Varying a minibinder against Thermosipho Cas2

The target is the CRISPR-associated endoribonuclease Cas2 from Thermosipho. The site spans one face of a helix, the neighbouring strands and the loops around them, and it mixes hydrophobic side chains with polar and charged ones.

Target sequence: MRSIKYILVVYDVNEKRINKVHKVLKKYIIWQQNSTFEGNVTQANIKRMIYELNKKINSKEDSILIYFFNSKTVIRKEVDGIEKWNVSSNFI

The starting design is a 74-residue minibinder that meets this site mainly through its first and third helices: NSPNEFYFRQGLRLAEQGLAIAEFYGLSDKRKELLSLIREFNATDDEKERMRITDQMMQVAFNISDAAAAIAAQ

Folding the sequences together gives this model.
């Protein structure tokens, strides 16, 4: 059985390609705030996500950081101020 | 260089992390499998072969991570 991973994706991508990258990431994980997505994802879907990102970016100009954790519980996350994903969640 | 450069880089980064994890937890068979895949990747310039090997490196790295997590939970 393939396990679930928790991943954090932070990117710095050219403005003309940002919407394409956002569209890919939105299929797999949850937008948090500017250039930041995170969520639970299967191993198979991680590979699919990376493959799809590969098709949308310019590897010479764009930067995507992916942090892999075995679960969300290994991370201490604190939010100070408003949690933007709750305000602009799936309703948009 | 390659149109799949990002995919290859992510696979190699996962493999490198996997080697360190496997060594720390004594997962010798998985470590050897991963080293063999890294050597195969470096020995070929064929795009399709590199795609296949990268997928395998990611899978073995994930298997190492799962085994390590199971040990750590004991």

All structures and binding effects here are model predictions, and experiments might show something different. Each variant is made from the best design so far, the incumbent, and compared with it.

Changing Met58 to Phe, in the binder's third helix, gives a variant predicted to bind worse. Either side chain lies against target Lys47 and Ile50, but with the ring in place, Lys47 loses its salt bridge to binder Asp55 and its hydrogen bond to binder Gln59. The rigid ring may displace a lysine that flexible methionine accommodates.

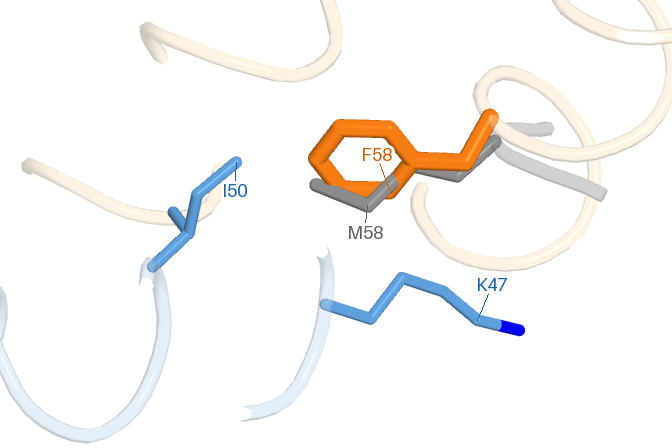
Met58 to Phe, with the old side chain in gray, the new in orange, and target Lys47 and Ile50 in blue. Only one of the repeated predictions is pictured each time, with dashes for its possible hydrogen bonds; the text counts only contacts that most of the models share.

Tyr7 to Lys in the first helix, with Gln59 to Glu in the third, is also predicted to bind worse. The tyrosine covers target Ile50, Tyr51 and Asn54, whereas the lysine side chain rests only on Ile50. Glu59 trades hydrogen bonds to target Gln43 and Lys47 for a salt bridge to Lys47, but binder Asp55 loses its own, so the charge pair merely moves.

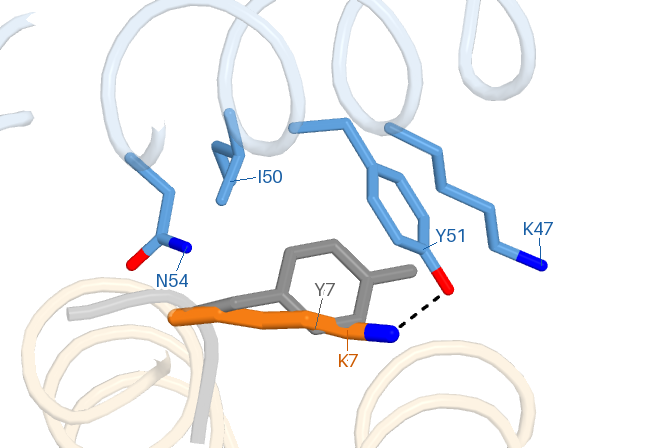
Tyr7 to Lys, beside target Lys47, Ile50, Tyr51 and Asn54.

With Met51 to Val and Asp66 to Gln, both in the third helix, predicted binding is much worse. In the incumbent, Met51 touches target Tyr51, while Asp66 pairs with target Lys5 and hydrogen-bonds to Ser3 and Gln43. The variant cannot be placed reliably, so the lost charge and the shortened side chain both remain suspects.

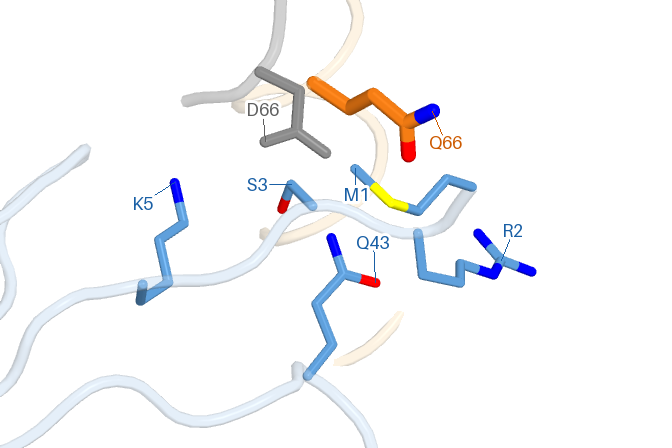
Asp66 to Gln, near target Ser3, Lys5 and Gln43.

A variant with Phe62 to Leu and Ala69 to Glu, again in the third helix, is predicted to bind better. Leu62 gives up the ring's contacts with target Ile46 and Phe68 but stays against Gln43, adding a backbone hydrogen bond to it. Glu69 keeps alanine's contact with target Asn70 and reaches Lys5 to form a salt bridge. Either change could be responsible, and both pass into the new incumbent.

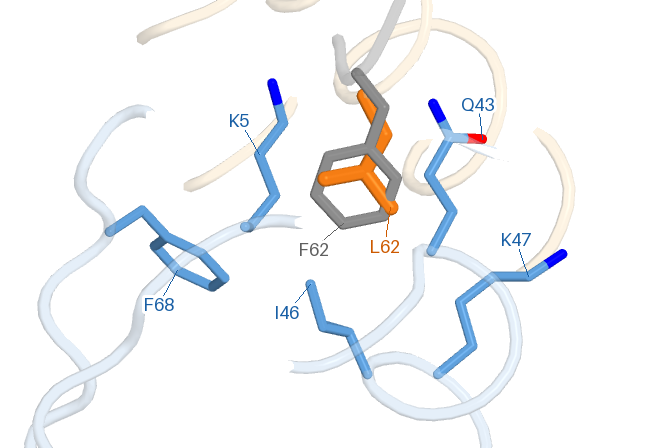
Phe62 to Leu, among target Lys5, Gln43, Ile46 and Phe68.

Glu69 to Gly makes predicted binding much worse. The salt bridge to target Lys5 and the contact with Asn70 both disappear. Glycine also favors helices poorly, so the cost may reflect a looser third helix and need not come from the charge.

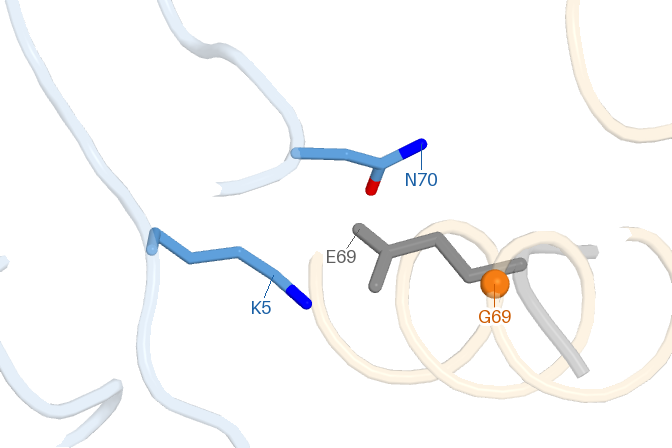
Glu69 to Gly, with target Lys5 and Asn70.

Leu14 to Phe, in the first helix, is predicted to bind better. Leucine reaches only target Phe68, while the larger ring also meets Ile46, Ile50 and Ile66, apparently filling a hydrophobic patch between helix and strand. Binder Gln10 and Gln17 gain hydrogen bonds to the backbone of target Ile64 and Phe68, respectively. Although binder Glu69 loses its salt bridge, this variant becomes the incumbent.

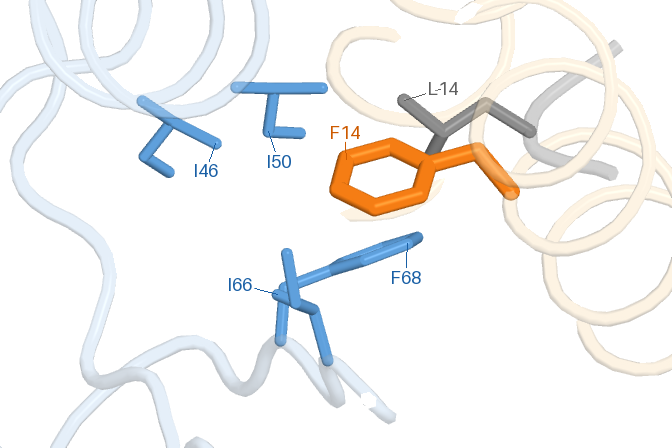
Leu14 to Phe, among target Ile46, Ile50, Ile66 and Phe68.

After a change of Leu62 to Gln, the design is predicted to bind much worse. In the current incumbent the leucine sits against target Lys5, Gln43 and Phe68. No dependable arrangement emerges for the variant, but a polar amide is plausibly a poor substitute for that nonpolar packing.

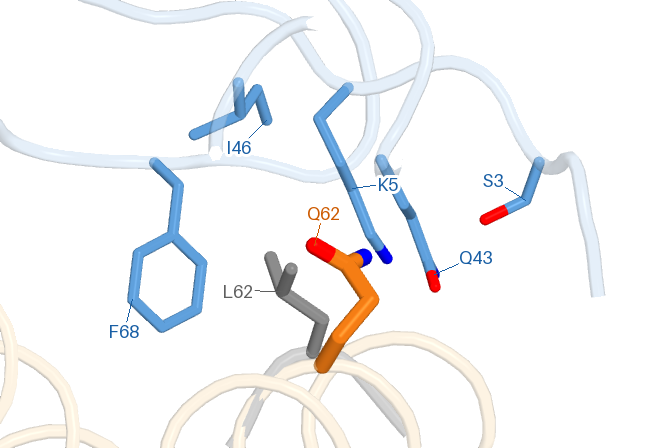
Leu62 to Gln, laid onto the earlier design's pose, near target Lys5, Gln43 and Phe68.

Asn1 to Glu at the binder's N-terminus, together with Leu62 to Tyr, is predicted to bind much worse. Residue 1 only grazes the target in either form. Tyr62 contacts target Lys5, Phe68 and Phe69 and hydrogen-bonds to Gln43, but the binder shifts, and its Asn4 and Tyr7 lose their hydrogen bonds to target Asn54. Accommodating the tyrosine may disturb the far end of the interface.

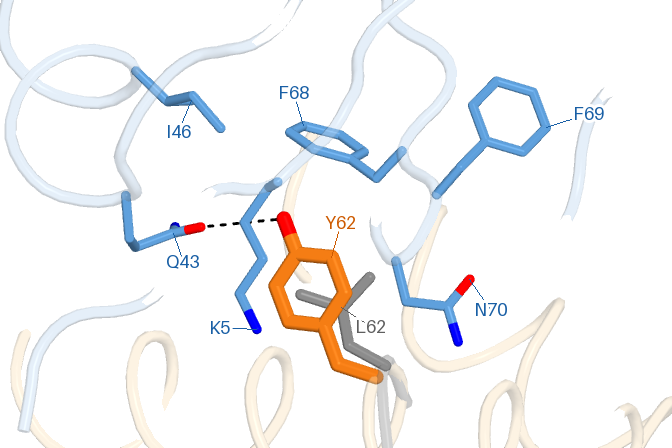
Leu62 to Tyr, with the old binder laid onto the new pose, near target Lys5, Gln43, Phe68 and Phe69.

Asn4 to Tyr in the opening loop and Phe24 to Lys in the first helix leave predicted binding about the same. Residue 4 exchanges a hydrogen bond to target Asn54 for contact with Tyr51, while binder Pro3 and Phe6 gain backbone hydrogen bonds to Asn54, perhaps compensating. Residue 24 has no lasting contact either way. Neither change is kept.

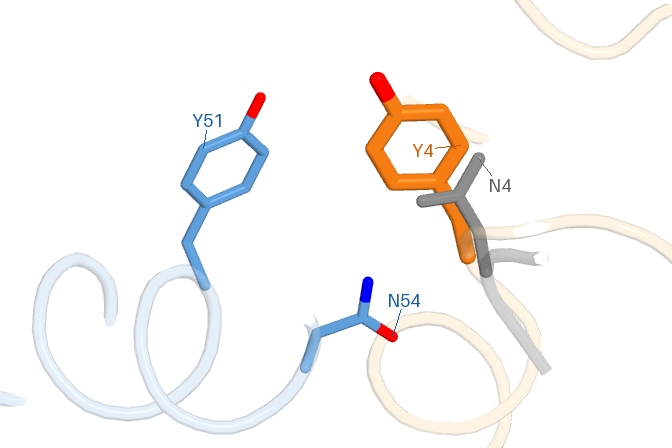
Asn4 to Tyr, beside target Tyr51 and Asn54.

Combining Leu62 to Tyr with Ser65 to Arg, one helical turn along, gives much worse predicted binding. The incumbent's small serine fits against target Phe68 and hydrogen-bonds to Lys5 and Asn70. Two bulky replacements may overcrowd this corner, though there is no trustworthy model of the complex to confirm it.

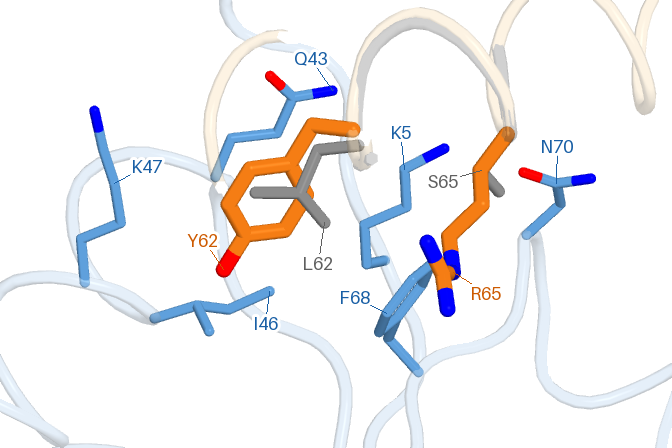
Leu62 to Tyr and Ser65 to Arg, laid onto the earlier design's pose, near target Lys5, Gln43, Phe68 and Asn70.

Returning Glu69 to Ala makes little difference to predicted binding. Both residues touch target Asn70, and the glutamate has no salt bridge left to lose in this incumbent. Its charge therefore seems dispensable here, provided the replacement suits a helix. The incumbent retains Glu69.

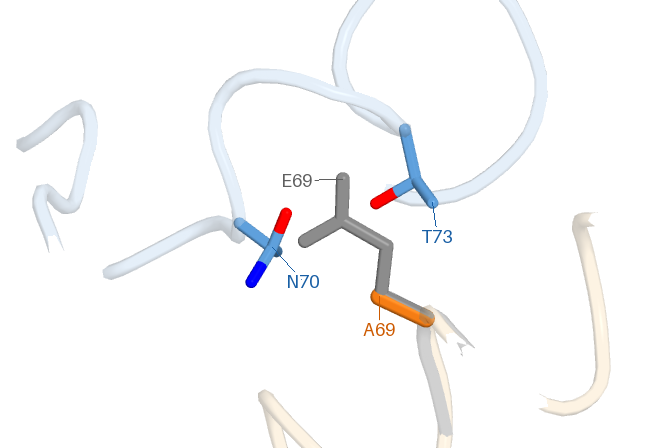
Glu69 to Ala, with the old binder laid onto the new pose, beside target Asn70 and Thr73.

The variant carrying Asn4 to Gln and Tyr7 to Ser is predicted to bind much worse. Gln4 fails to keep the hydrogen bond to target Asn54, and Ser7 only brushes the helix face that tyrosine covers. Binder Met51 and Met58 also lose contact with target Tyr51 and Ile50, respectively, suggesting that the ring supports the packing around it.

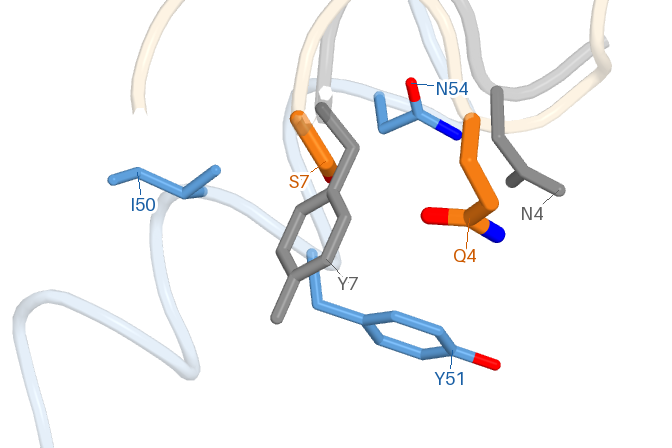
Tyr7 to Ser and Asn4 to Gln, with target Ile50, Tyr51 and Asn54.

Predicted binding is much worse with Asp66 to Gly and Glu69 to Pro. Gly66 makes a backbone hydrogen bond to target Asn70 but cannot replace the carboxylate's links to Ser3, Lys5 and Gln43, and Pro69 has no stable hold on the target. Both new residues tend to destabilize helices, which may add to the cost.

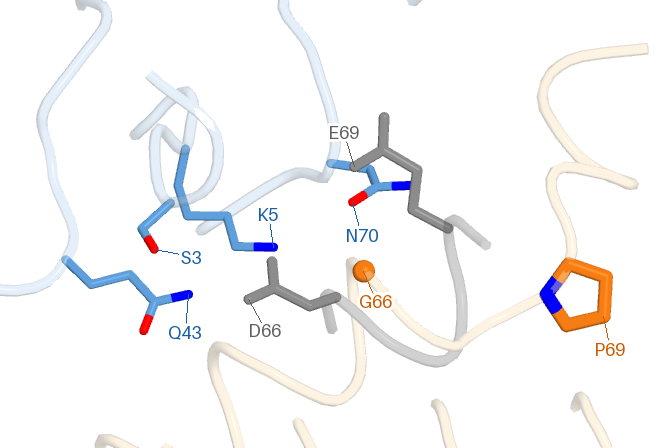
Asp66 to Gly and Glu69 to Pro, with target Ser3, Lys5, Gln43 and Asn70.

Arg13 to Val in the first helix, paired with Ala61 to Arg in the third, is predicted to bind much worse. The original residues only skim target Leu65 and Phe68, respectively, and the variant's position is uncertain, so the contacts do not explain this result.

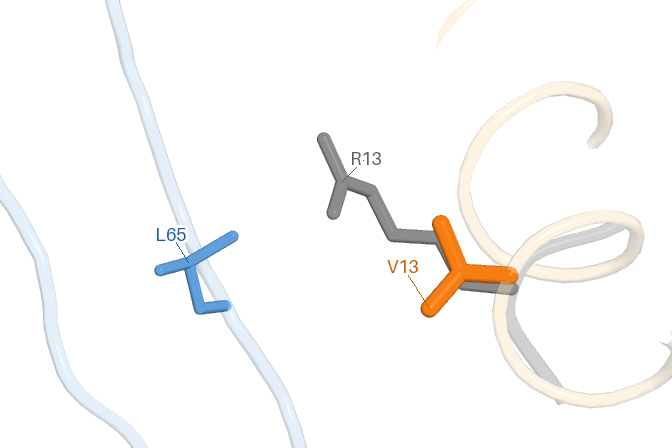
Arg13 to Val, laid onto the earlier design's pose, beside target Leu65.

Changing Leu62 to Phe and Asp66 to Met yields a design predicted to bind much worse. Phe62 keeps leucine's partners and adds target Ile46, but Met66 makes only glancing contact where aspartate bonds to target Ser3, Lys5 and Gln43. Losing that polar network is the likelier cause, although the salt bridge from binder Asp55 to target Lys47 also goes.

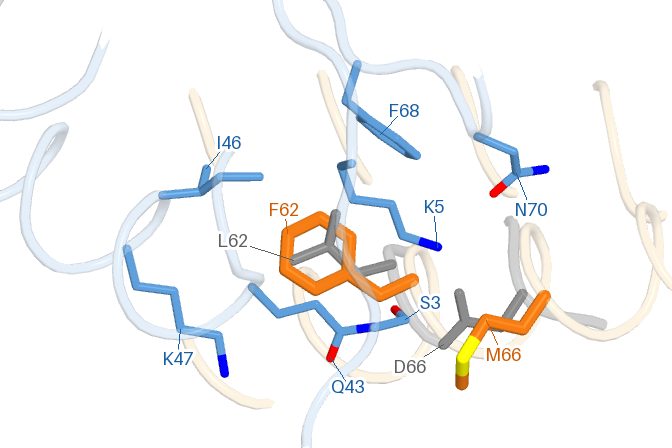
Leu62 to Phe and Asp66 to Met, among target Ser3, Lys5, Gln43, Ile46 and Phe68.

With Asn4 to Tyr and Asp66 to Lys, the binder is again predicted to bind much worse. It finds no convincing placement on the target. Since Tyr4 is tolerated in an earlier variant, suspicion falls on Lys66, which would put a positive charge where target Lys5 otherwise finds a negative partner.

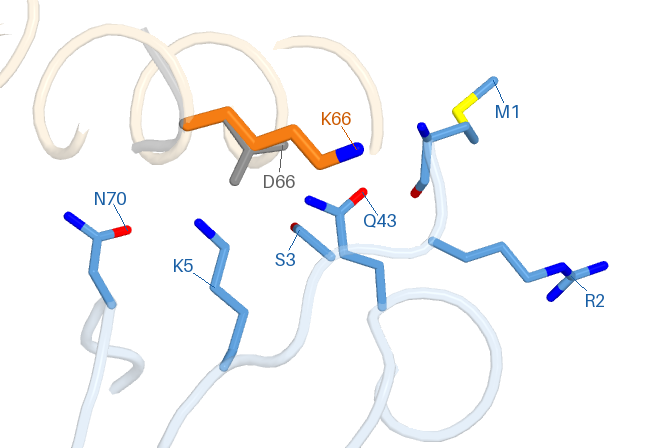
Asp66 to Lys, laid onto the earlier design's pose, near target Ser3, Lys5 and Gln43.

Tyr7 to Met with Ala61 to Leu is predicted to bind much worse. Met7 still lies on target Ile50 and Asn54 but loses Tyr51 and the backbone hydrogen bond to Asn54. Leu61 now presses on target Phe68, while binder Phe14 loses target Ile66 and binder Gln10 loses target Ile50. New contacts along the target strand apparently fail to compensate, and either change could be at fault.

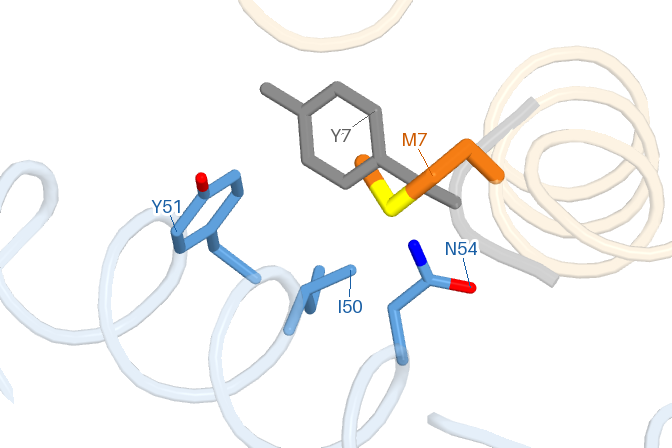
Tyr7 to Met, beside target Ile50, Tyr51 and Asn54.

The best design overall carries Leu14 to Phe, Phe62 to Leu and Ala69 to Glu. Its interface is modelled with confidence, and it is predicted to bind much better than the starting design.

Final sequence: NSPNEFYFRQGLRFAEQGLAIAEFYGLSDKRKELLSLIREFNATDDEKERMRITDQMMQVALNISDAAEAIAAQ

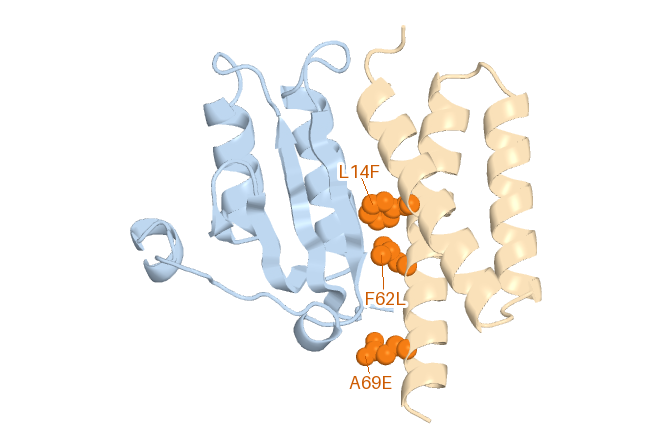
The whole final complex, with the target pale blue, the binder pale orange and the side chains that differ from the start as orange spheres.

Against this target, the predictions favor a hydrophobic centre bordered by specific polar contacts. On the binder's first helix, that means Phe14 in the patch formed by target Ile46, Ile50, Ile66 and Phe68, and Tyr7 across target Ile50, Tyr51 and Asn54. Binder Phe6 adds packing, and Gln10 and Gln17 bond to the target strand's backbone, though none of these three is varied. On the third helix, the predictions favor flexible Met58, with Asp55 and Gln59 engaging target Lys47, then leucine at 62, a small polar residue at 65, and aspartate at 66 facing target Ser3, Lys5 and Gln43.

Binder positions 4 and 24 appear more forgiving, and 69 accepts glutamate or alanine. The predictions argue against phenylalanine at 58, glutamine at 62 and glycine at 69. On the less certain evidence of paired changes, they also argue against replacing Tyr7 or Asp66, adding bulk at 61 or 65, and placing tyrosine at 62 or proline at 69.